The target was a DUF3127 domain-containing protein from Bacteroidota.

Target sequence: MEIRGTLIEKLPQFKGSGARGEWVKQEFILEIRESSYPRKVCMSVFGEEKVRELEGFSEGDTLKASVNIESREYNGRWYTEVRAWRLEKESAGTAVPEDAPVPASLTIPDQDEGADDLPF

Starting nanobody (VHH) sequence: QLQLVETGGGLVKPGGSLRLSCVVSGFTDDDYFDAWVRQAPGKELEWVSSINSDGSKTYYEDSVKGRFTISTDNAKNTLYLQMSSLKPEDTAVYYCARGSNLFIRLDYWGQGTQVTVSS

Predicted starting complex, target first:
Amino acid sequence: MEIRGTLIEKLPQFKGSGARGEWVKQEFILEIRESSYPRKVCMSVFGEEKVRELEGFSEGDTLKASVNIESREYNGRWYTEVRAWRLEKESAGTAVPEDAPVPASLTIPDQDEGADDLPF
Amino acid sequence: QLQLVETGGGLVKPGGSLRLSCVVSGFTDDDYFDAWVRQAPGKELEWVSSINSDGSKTYYEDSVKGRFTISTDNAKNTLYLQMSSLKPEDTAVYYCARGSNLFIRLDYWGQGTQVTVSS
């Protein structure tokens, strides 16, 4: 599942351990403008590499987040986590040209509907 | 209902020491972690230190390593932060918090205690 938004806040990373071993986590806030009401989503990344990658982005960057969404019940309350397993900074204005969906001279734009699909 | 109450904050000169305490009361799961988190004036929350439930693993933010020591006394349900070599940039409200390692989230927070490091 992919979510696109503006990075508006990076929360502090923190470390610990539990029954499943040591962990490091950092949360961040994306603002999403897919509707007339902007929405904020708190997301998380796990692991030293993903945390370092997140620290390399700046507030105001447009990110595409590939996420897993999972809820767990505990003591009669449901807890939802939006865990990003992939973050990409998007280039406004050159993200995906319609006439060049594949950089290597377009592979095969064989669409019987004429949809402007990209090869991925 | 889990409750956390911090004590031990105050005004201290640079280079000084303080010991913060956090008394935890109420039900506690077995797979939890405790943390100290601080907020300096006009700044965002900053994680300071974490400790696992049996006290055997401790973690520190880089700027406090060697100066701060987290510990727990499970017989007293008390979390400690021994702070030494305090600097003006350590000035903040300090919160104790507890979370579940299942969700890796700080769900329970104290009210905070003020630490001011000033000449």

All structures and outcomes here were computed rather than measured, with each effect judged by comparing predicted interfaces.

The first round made Tyr59→His + Ile104→Gly in the binder (numbered sequentially along the chain). Tyr59, in CDR2, lay against target residues Lys15 to Ser17 and hydrogen-bonded to Glu22. Ile104, in CDR3, touched the target's Phe14, Trp23, Lys25 and Phe46. The pair yielded a binder predicted to grip more firmly than the starting design, and it became the running best. In a shifted pose, His59 bonded to Ser17, Gly104 kept only a backbone hydrogen bond to Lys25, and the backbone of binder Phe103 reached target Arg83. Shedding a side chain may have let CDR3 settle better.

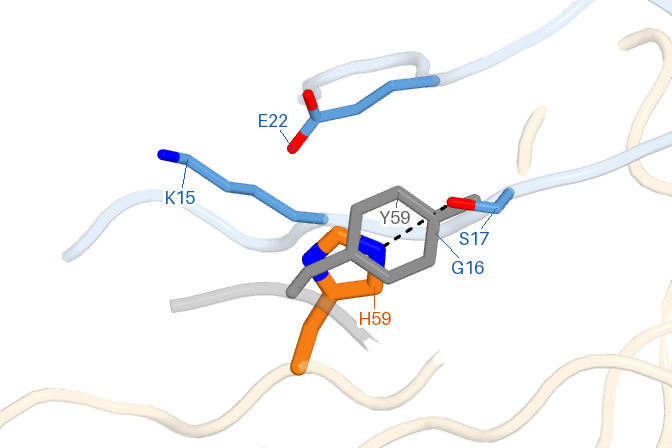
Tyr59→His, with the old side chain gray, the new one orange, and target Lys15, Gly16, Ser17 and Glu22 blue. Dashes in these pictures mark polar contacts in a single prediction; the description keeps to bonds found in a majority of the models.

Round two, His59→Gln + Gly104→Met, replaced the same two residues, now bonded to target Ser17 and Lys25. Carrying both substitutions, the binder was expected to attach far less firmly. No reliable pose emerged. Methionine may have crowded the loop, though its effect could not be separated from that of glutamine.

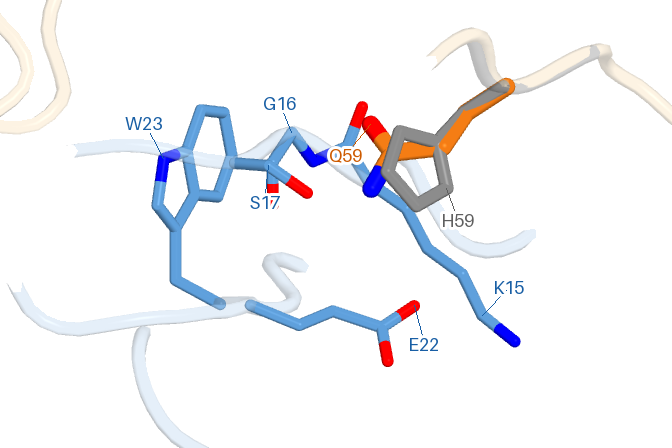
His59→Gln, overlaid on the earlier pose, near target Lys15, Ser17 and Glu22.

Ala35→Phe next enlarged a CDR1 residue that had no steady contact with the target. The predicted bottom line was much poorer binding. With no dependable complex to inspect, one possibility is that the ring disturbed the nanobody's own packing beneath its binding face.

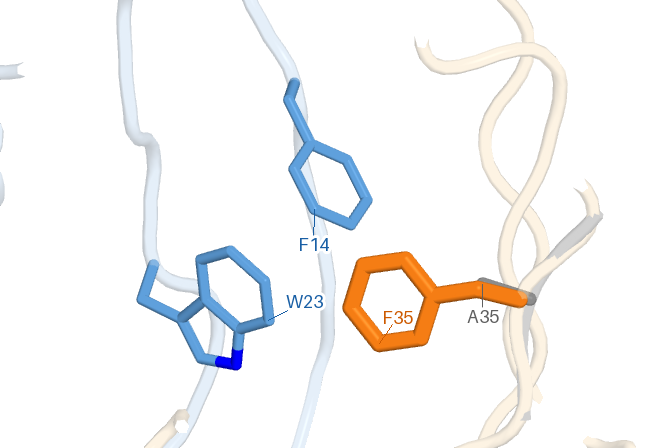
Ala35→Phe, overlaid on the earlier pose, near target Phe14 and Trp23.

Round four tried Ser50→Tyr + Phe103→Tyr. Ser50, in CDR2, hydrogen-bonded to the backbone of target Lys15, while the Phe103 backbone bonded to target Arg83. Under this variant, the modelled interaction was strongly disfavoured, and the binder's placement became uncertain. Tyrosine probably fitted badly in a serine's space, although either substitution could have been responsible.

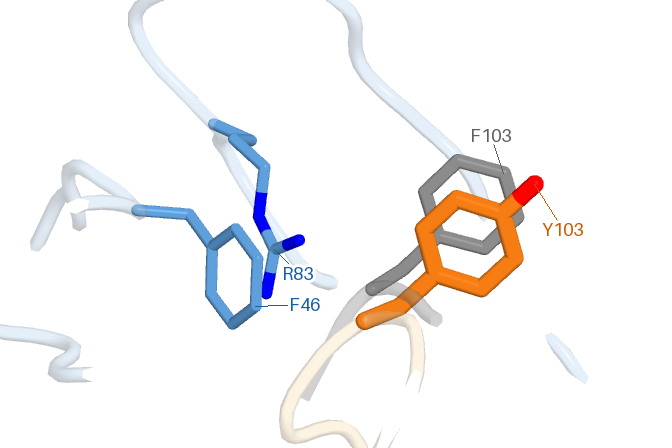
Phe103→Tyr beside target Phe46 and Arg83.

Gly104→Ile then restored the original side chain where glycine offered just its backbone bond to target Lys25. This yielded a binder predicted to grip far less firmly than the running best, with no convincing pose. Alongside His59, then, glycine mattered, perhaps because it allowed a close approach or a turn that a branched residue resisted.

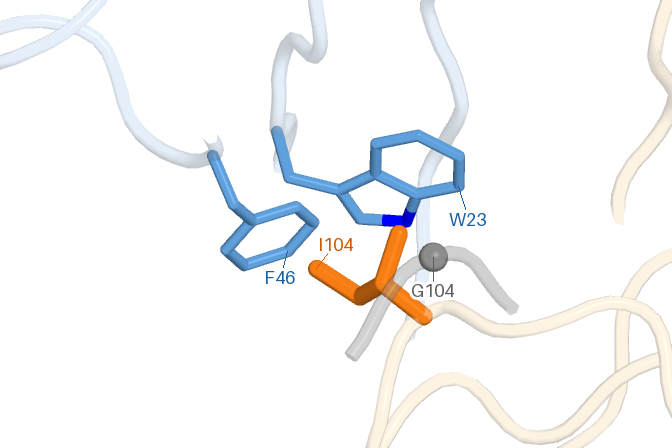
Gly104→Ile, overlaid on the earlier pose, near target Trp23 and Phe46.

Round six combined Asp31→Ala + Asp107→Arg. Asp31, in CDR1, touched target Ala19 and bonded to its backbone, and Asp107, in CDR3, formed a salt bridge with target Arg72. Carrying the pair, the binder was computed to attach much less firmly. It could not be placed with confidence. Losing a hydrogen bond and setting a positive charge beside Arg72 were both plausible costs.

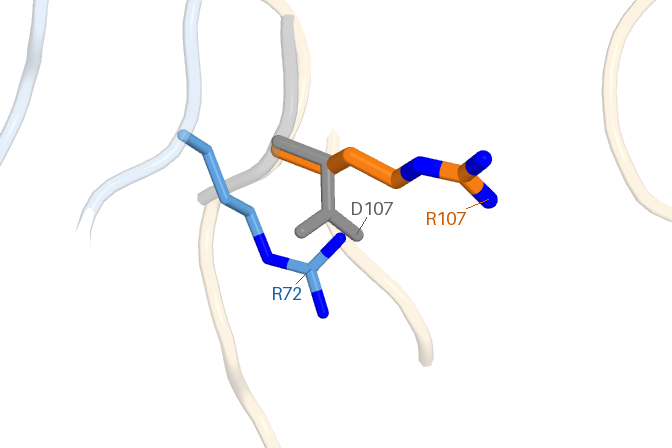
Asp107→Arg, overlaid on the earlier pose, near target Arg72.

Asn101→Leu altered a CDR3 residue that rested on target Gly18 and Trp23, hydrogen-bonding to Trp23 and the Ser17 backbone. The prediction came down to far poorer binding, without a trustworthy pose. Leucine is close to asparagine in size but has no polar group, which suggests that the amide's hydrogen bonds mattered.

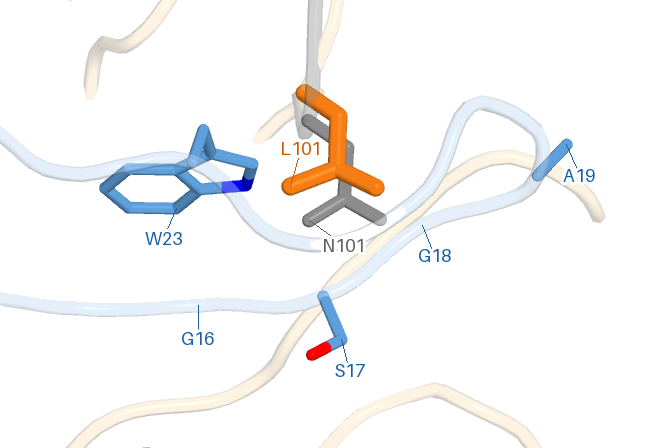
Asn101→Leu, overlaid on the earlier pose, near target Ser17, Gly18 and Trp23.

In round eight, Ser50→Gly + Asn101→Pro replaced two residues bonded to the target's backbone, at Lys15 and Ser17 respectively. Interaction was predicted to be heavily disfavoured, and no clear pose was found. Neither replacement could supply a side-chain hydrogen bond, and proline may also have distorted CDR3.

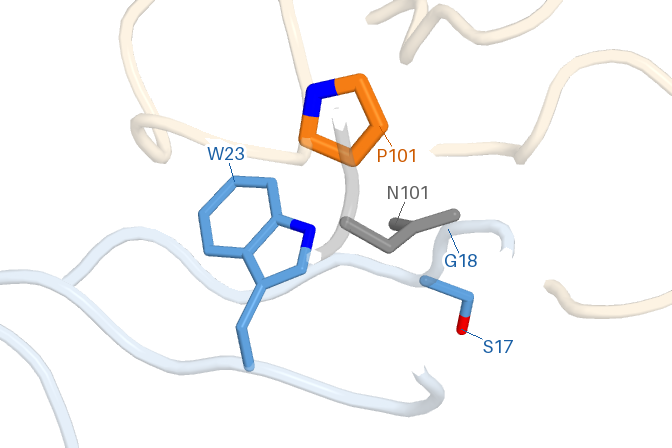
Asn101→Pro beside target Ser17, Gly18 and Trp23.

Asp31→Asn + Arg105→Lys followed. Asp31 held target Ala19, while Arg105, in CDR3, formed salt bridges with target Glu70 and Glu81, close to the like charges of Arg72 and Arg83. The resulting binder had a far weaker modelled grip than the running best and no settled position. Although both substitutions were conservative, aspartate's charge or arginine's broad, forked tip may have been needed.

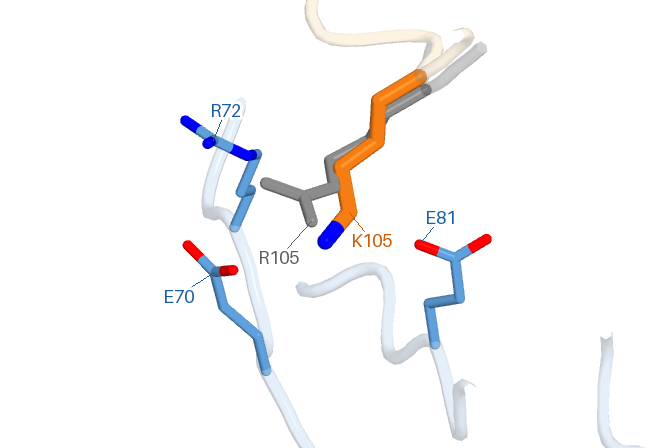
Arg105→Lys, overlaid on the earlier pose, near target Glu70, Arg72 and Glu81.

Round ten, Gly104→Pro, returned to the glycine whose backbone bonded to target Lys25. Carrying proline, the binder was expected to attach less firmly. The bond survived and the ring touched target Trp23 and Phe46, but the pose moved, parting binder Phe103 from target Arg83 and binder Trp109 from target Tyr74. The added packing apparently did not repay the displacement.

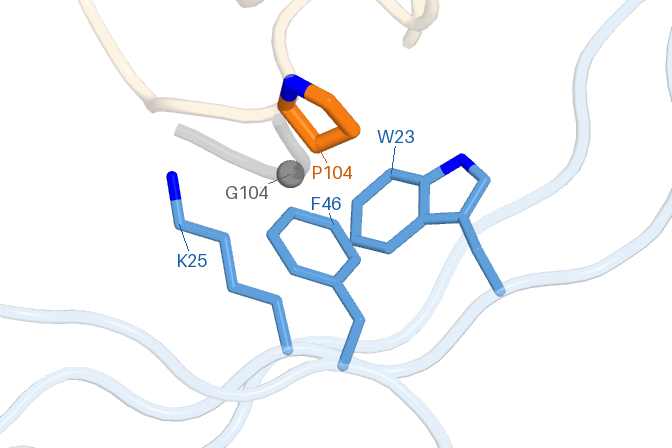
Gly104→Pro near target Trp23, Lys25 and Phe46, with the old binder overlaid on the new pose.

Asn101→Trp + Arg105→Asn exchanged the amide bonded to target Ser17 and Trp23 and the arginine paired with target Glu70 and Glu81. The computed bottom line was much poorer binding. No credible pose remained, possibly because a bulky ring entered a snug polar site while the salt-bridging charge disappeared.

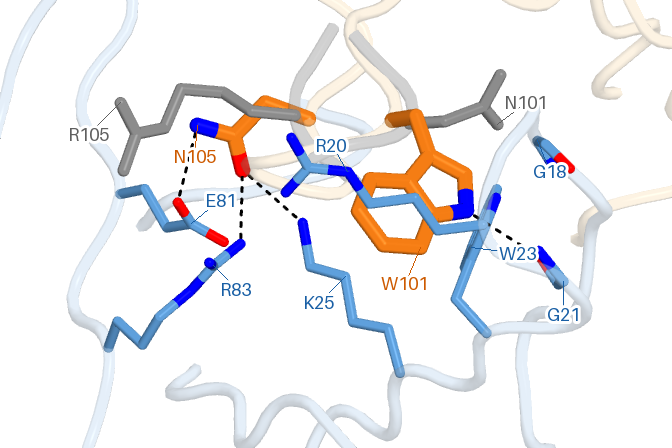
Asn101→Trp + Arg105→Asn among target Gly18, Trp23, Lys25, Glu81 and Arg83.

Round twelve made Asp107→Tyr, at the residue salt-bridged to target Arg72. Under this variant, the predicted interaction was favoured, and it became the running best. Tyr107 lay against target Tyr74 and Tyr79. As the pose adjusted, binder Asn52 met target Ser17, His59 bonded to the target's Gly16 backbone, and Leu102 touched Arg72. Packing among aromatic rings, with the accompanying shift, seemed worth more than the salt bridge.

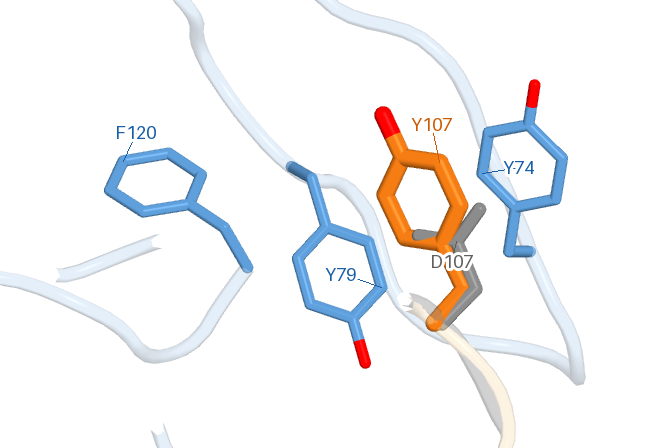
Asp107→Tyr near target Tyr74, Tyr79 and Phe120, with the old binder overlaid on the new pose.

Next came His59→Tyr + Ser100→Ile. His59 hydrogen-bonded to target Gly16 and Ser17, and Ser100, in CDR3, to target Tyr74. The pair yielded a binder predicted to grip less firmly than the running best. Tyr59 bonded to target Glu22 instead, Ile100 merely leaned on Tyr74, and packing by other binder residues against target Lys15, Arg72 and Glu81 was lost. The original hydrogen bonds probably helped align the surfaces, though neither position was tested alone.

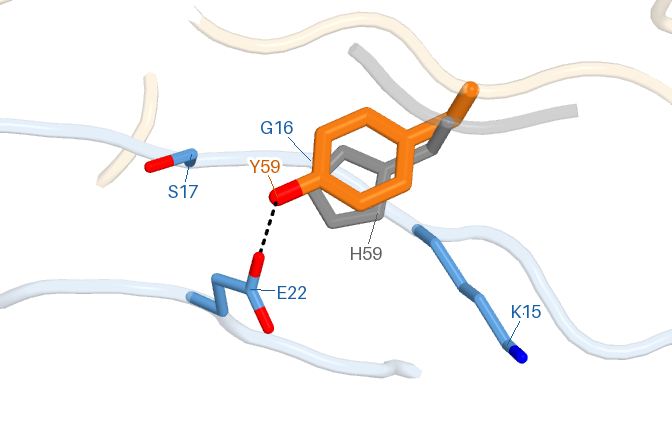
His59→Tyr beside target Lys15, Gly16, Ser17 and Glu22.

Round fourteen tried Lys57→His + Arg105→Thr. Lys57, in CDR2, touched target Ser17, while Arg105 now lay against the target's Tyr79 and Ser105 and paired with its Glu81. Carrying these substitutions, the binder was modelled as attaching less firmly. His57 still touched Ser17 and Thr105 hydrogen-bonded to target Lys25 and Glu81, but binder Leu102 left target Arg72. Neutral hydrogen bonds may have been a poor exchange for arginine's charge and reach.

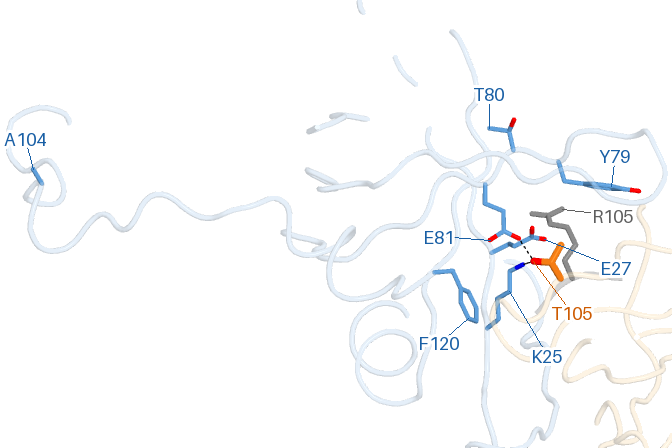
Arg105→Thr among target Lys25, Tyr79, Thr80 and Glu81.

Asn101→Ala removed the amide that touched target Gly18 and bonded to Ser17 and Trp23. The prediction amounted to poorer binding. Ala101 made only a backbone hydrogen bond to Trp23, and the rest of the interface held, pointing again to the value of asparagine's side chain. Alanine's small size may have spared it the disruption seen earlier with leucine.

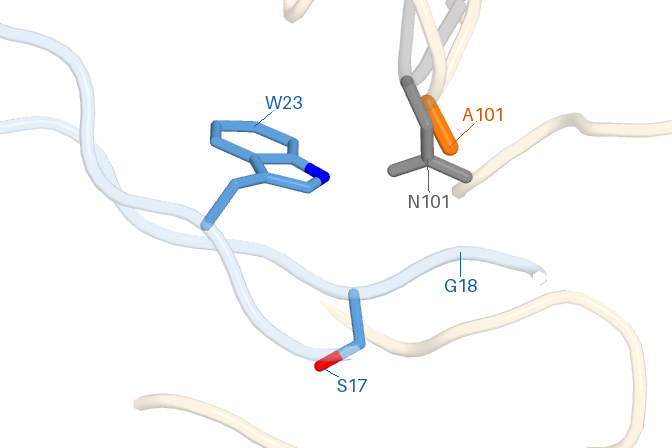
Asn101→Ala beside target Ser17, Gly18 and Trp23.

Round sixteen made Lys57→Arg + Leu102→Phe. Lys57 rested on target Ser17, and Leu102, in CDR3, touched target Arg72 while its backbone bonded to Arg83. Under this variant, interaction was computed to be favoured, and both substitutions passed into the running best. Those contacts persisted, Phe102 also reached target Glu70, and binder Ser100 and Phe103 gained packing against target Tyr74 and Ser71 respectively. The flat ring plausibly covered the long target side chains better, although Arg57 may have contributed.

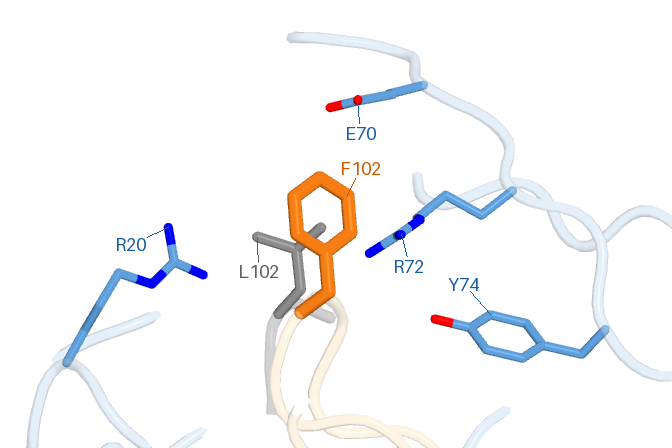
Leu102→Phe among target Arg20, Glu70, Arg72 and Tyr74.

Gly104→Ile + Arg105→Tyr replaced the glycine bonded to target Lys25 and the arginine that engaged target Glu81 and the Thr80 backbone. This yielded a binder expected to grip far less firmly than the running best. Ile104 touched target Phe14, Trp23 and Phe46, and Tyr105 met target Tyr79 and Pro119. However, the salt bridge was gone, binder Asp30 lost its bond to target Tyr74, and Asp31 no longer rested on target Ala19. Extra nonpolar contact seemingly could not offset the lost polar links and a bulkier loop.

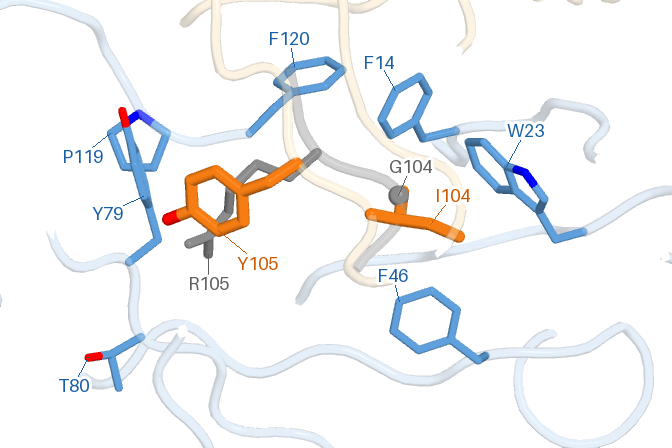
Gly104→Ile + Arg105→Tyr among target Phe14, Trp23, Phe46, Tyr79 and Pro119.

The best design overall came from round sixteen and carried Lys57→Arg + Tyr59→His + Leu102→Phe + Ile104→Gly + Asp107→Tyr. It was predicted to bind far better than the starting nanobody, through a confidently modelled interface.

Final sequence: QLQLVETGGGLVKPGGSLRLSCVVSGFTDDDYFDAWVRQAPGKELEWVSSINSDGSRTHYEDSVKGRFTISTDNAKNTLYLQMSSLKPEDTAVYYCARGSNFFGRLYYWGQGTQVTVSS

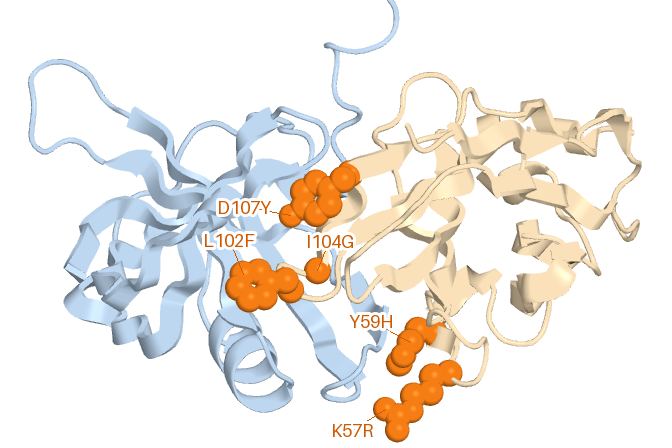
The whole final complex, with the target pale blue, the binder pale orange, and side chains that differ from the start as orange spheres.

Against this target, the predictions favoured polar side chains able to hydrogen-bond along its Lys15 to Ala19 stretch, supplied by binder Asp31, Ser50, His59 and, most clearly, Asn101. They favoured aromatic rings at binder positions 102, 103 and 107, spread over target Glu70, Arg72, Tyr74 and Tyr79. Between those rings, they preferred glycine at 104, bonding through its backbone to target Lys25, and arginine at 105, paired with target Glu81, although arginine was only ever replaced alongside another residue. Binder Phe33 and Trp47 covered target Phe14, and framework Leu45, Tyr95 and Trp109 met the target around Ile108, but none of these was varied.

The predictions argued against bulk at binder position 35, and possibly 50, against nonpolar replacements at 101, and against filling position 104. Side chains there could reach the target's aromatic residues, yet every design that replaced the glycine was predicted to bind worse.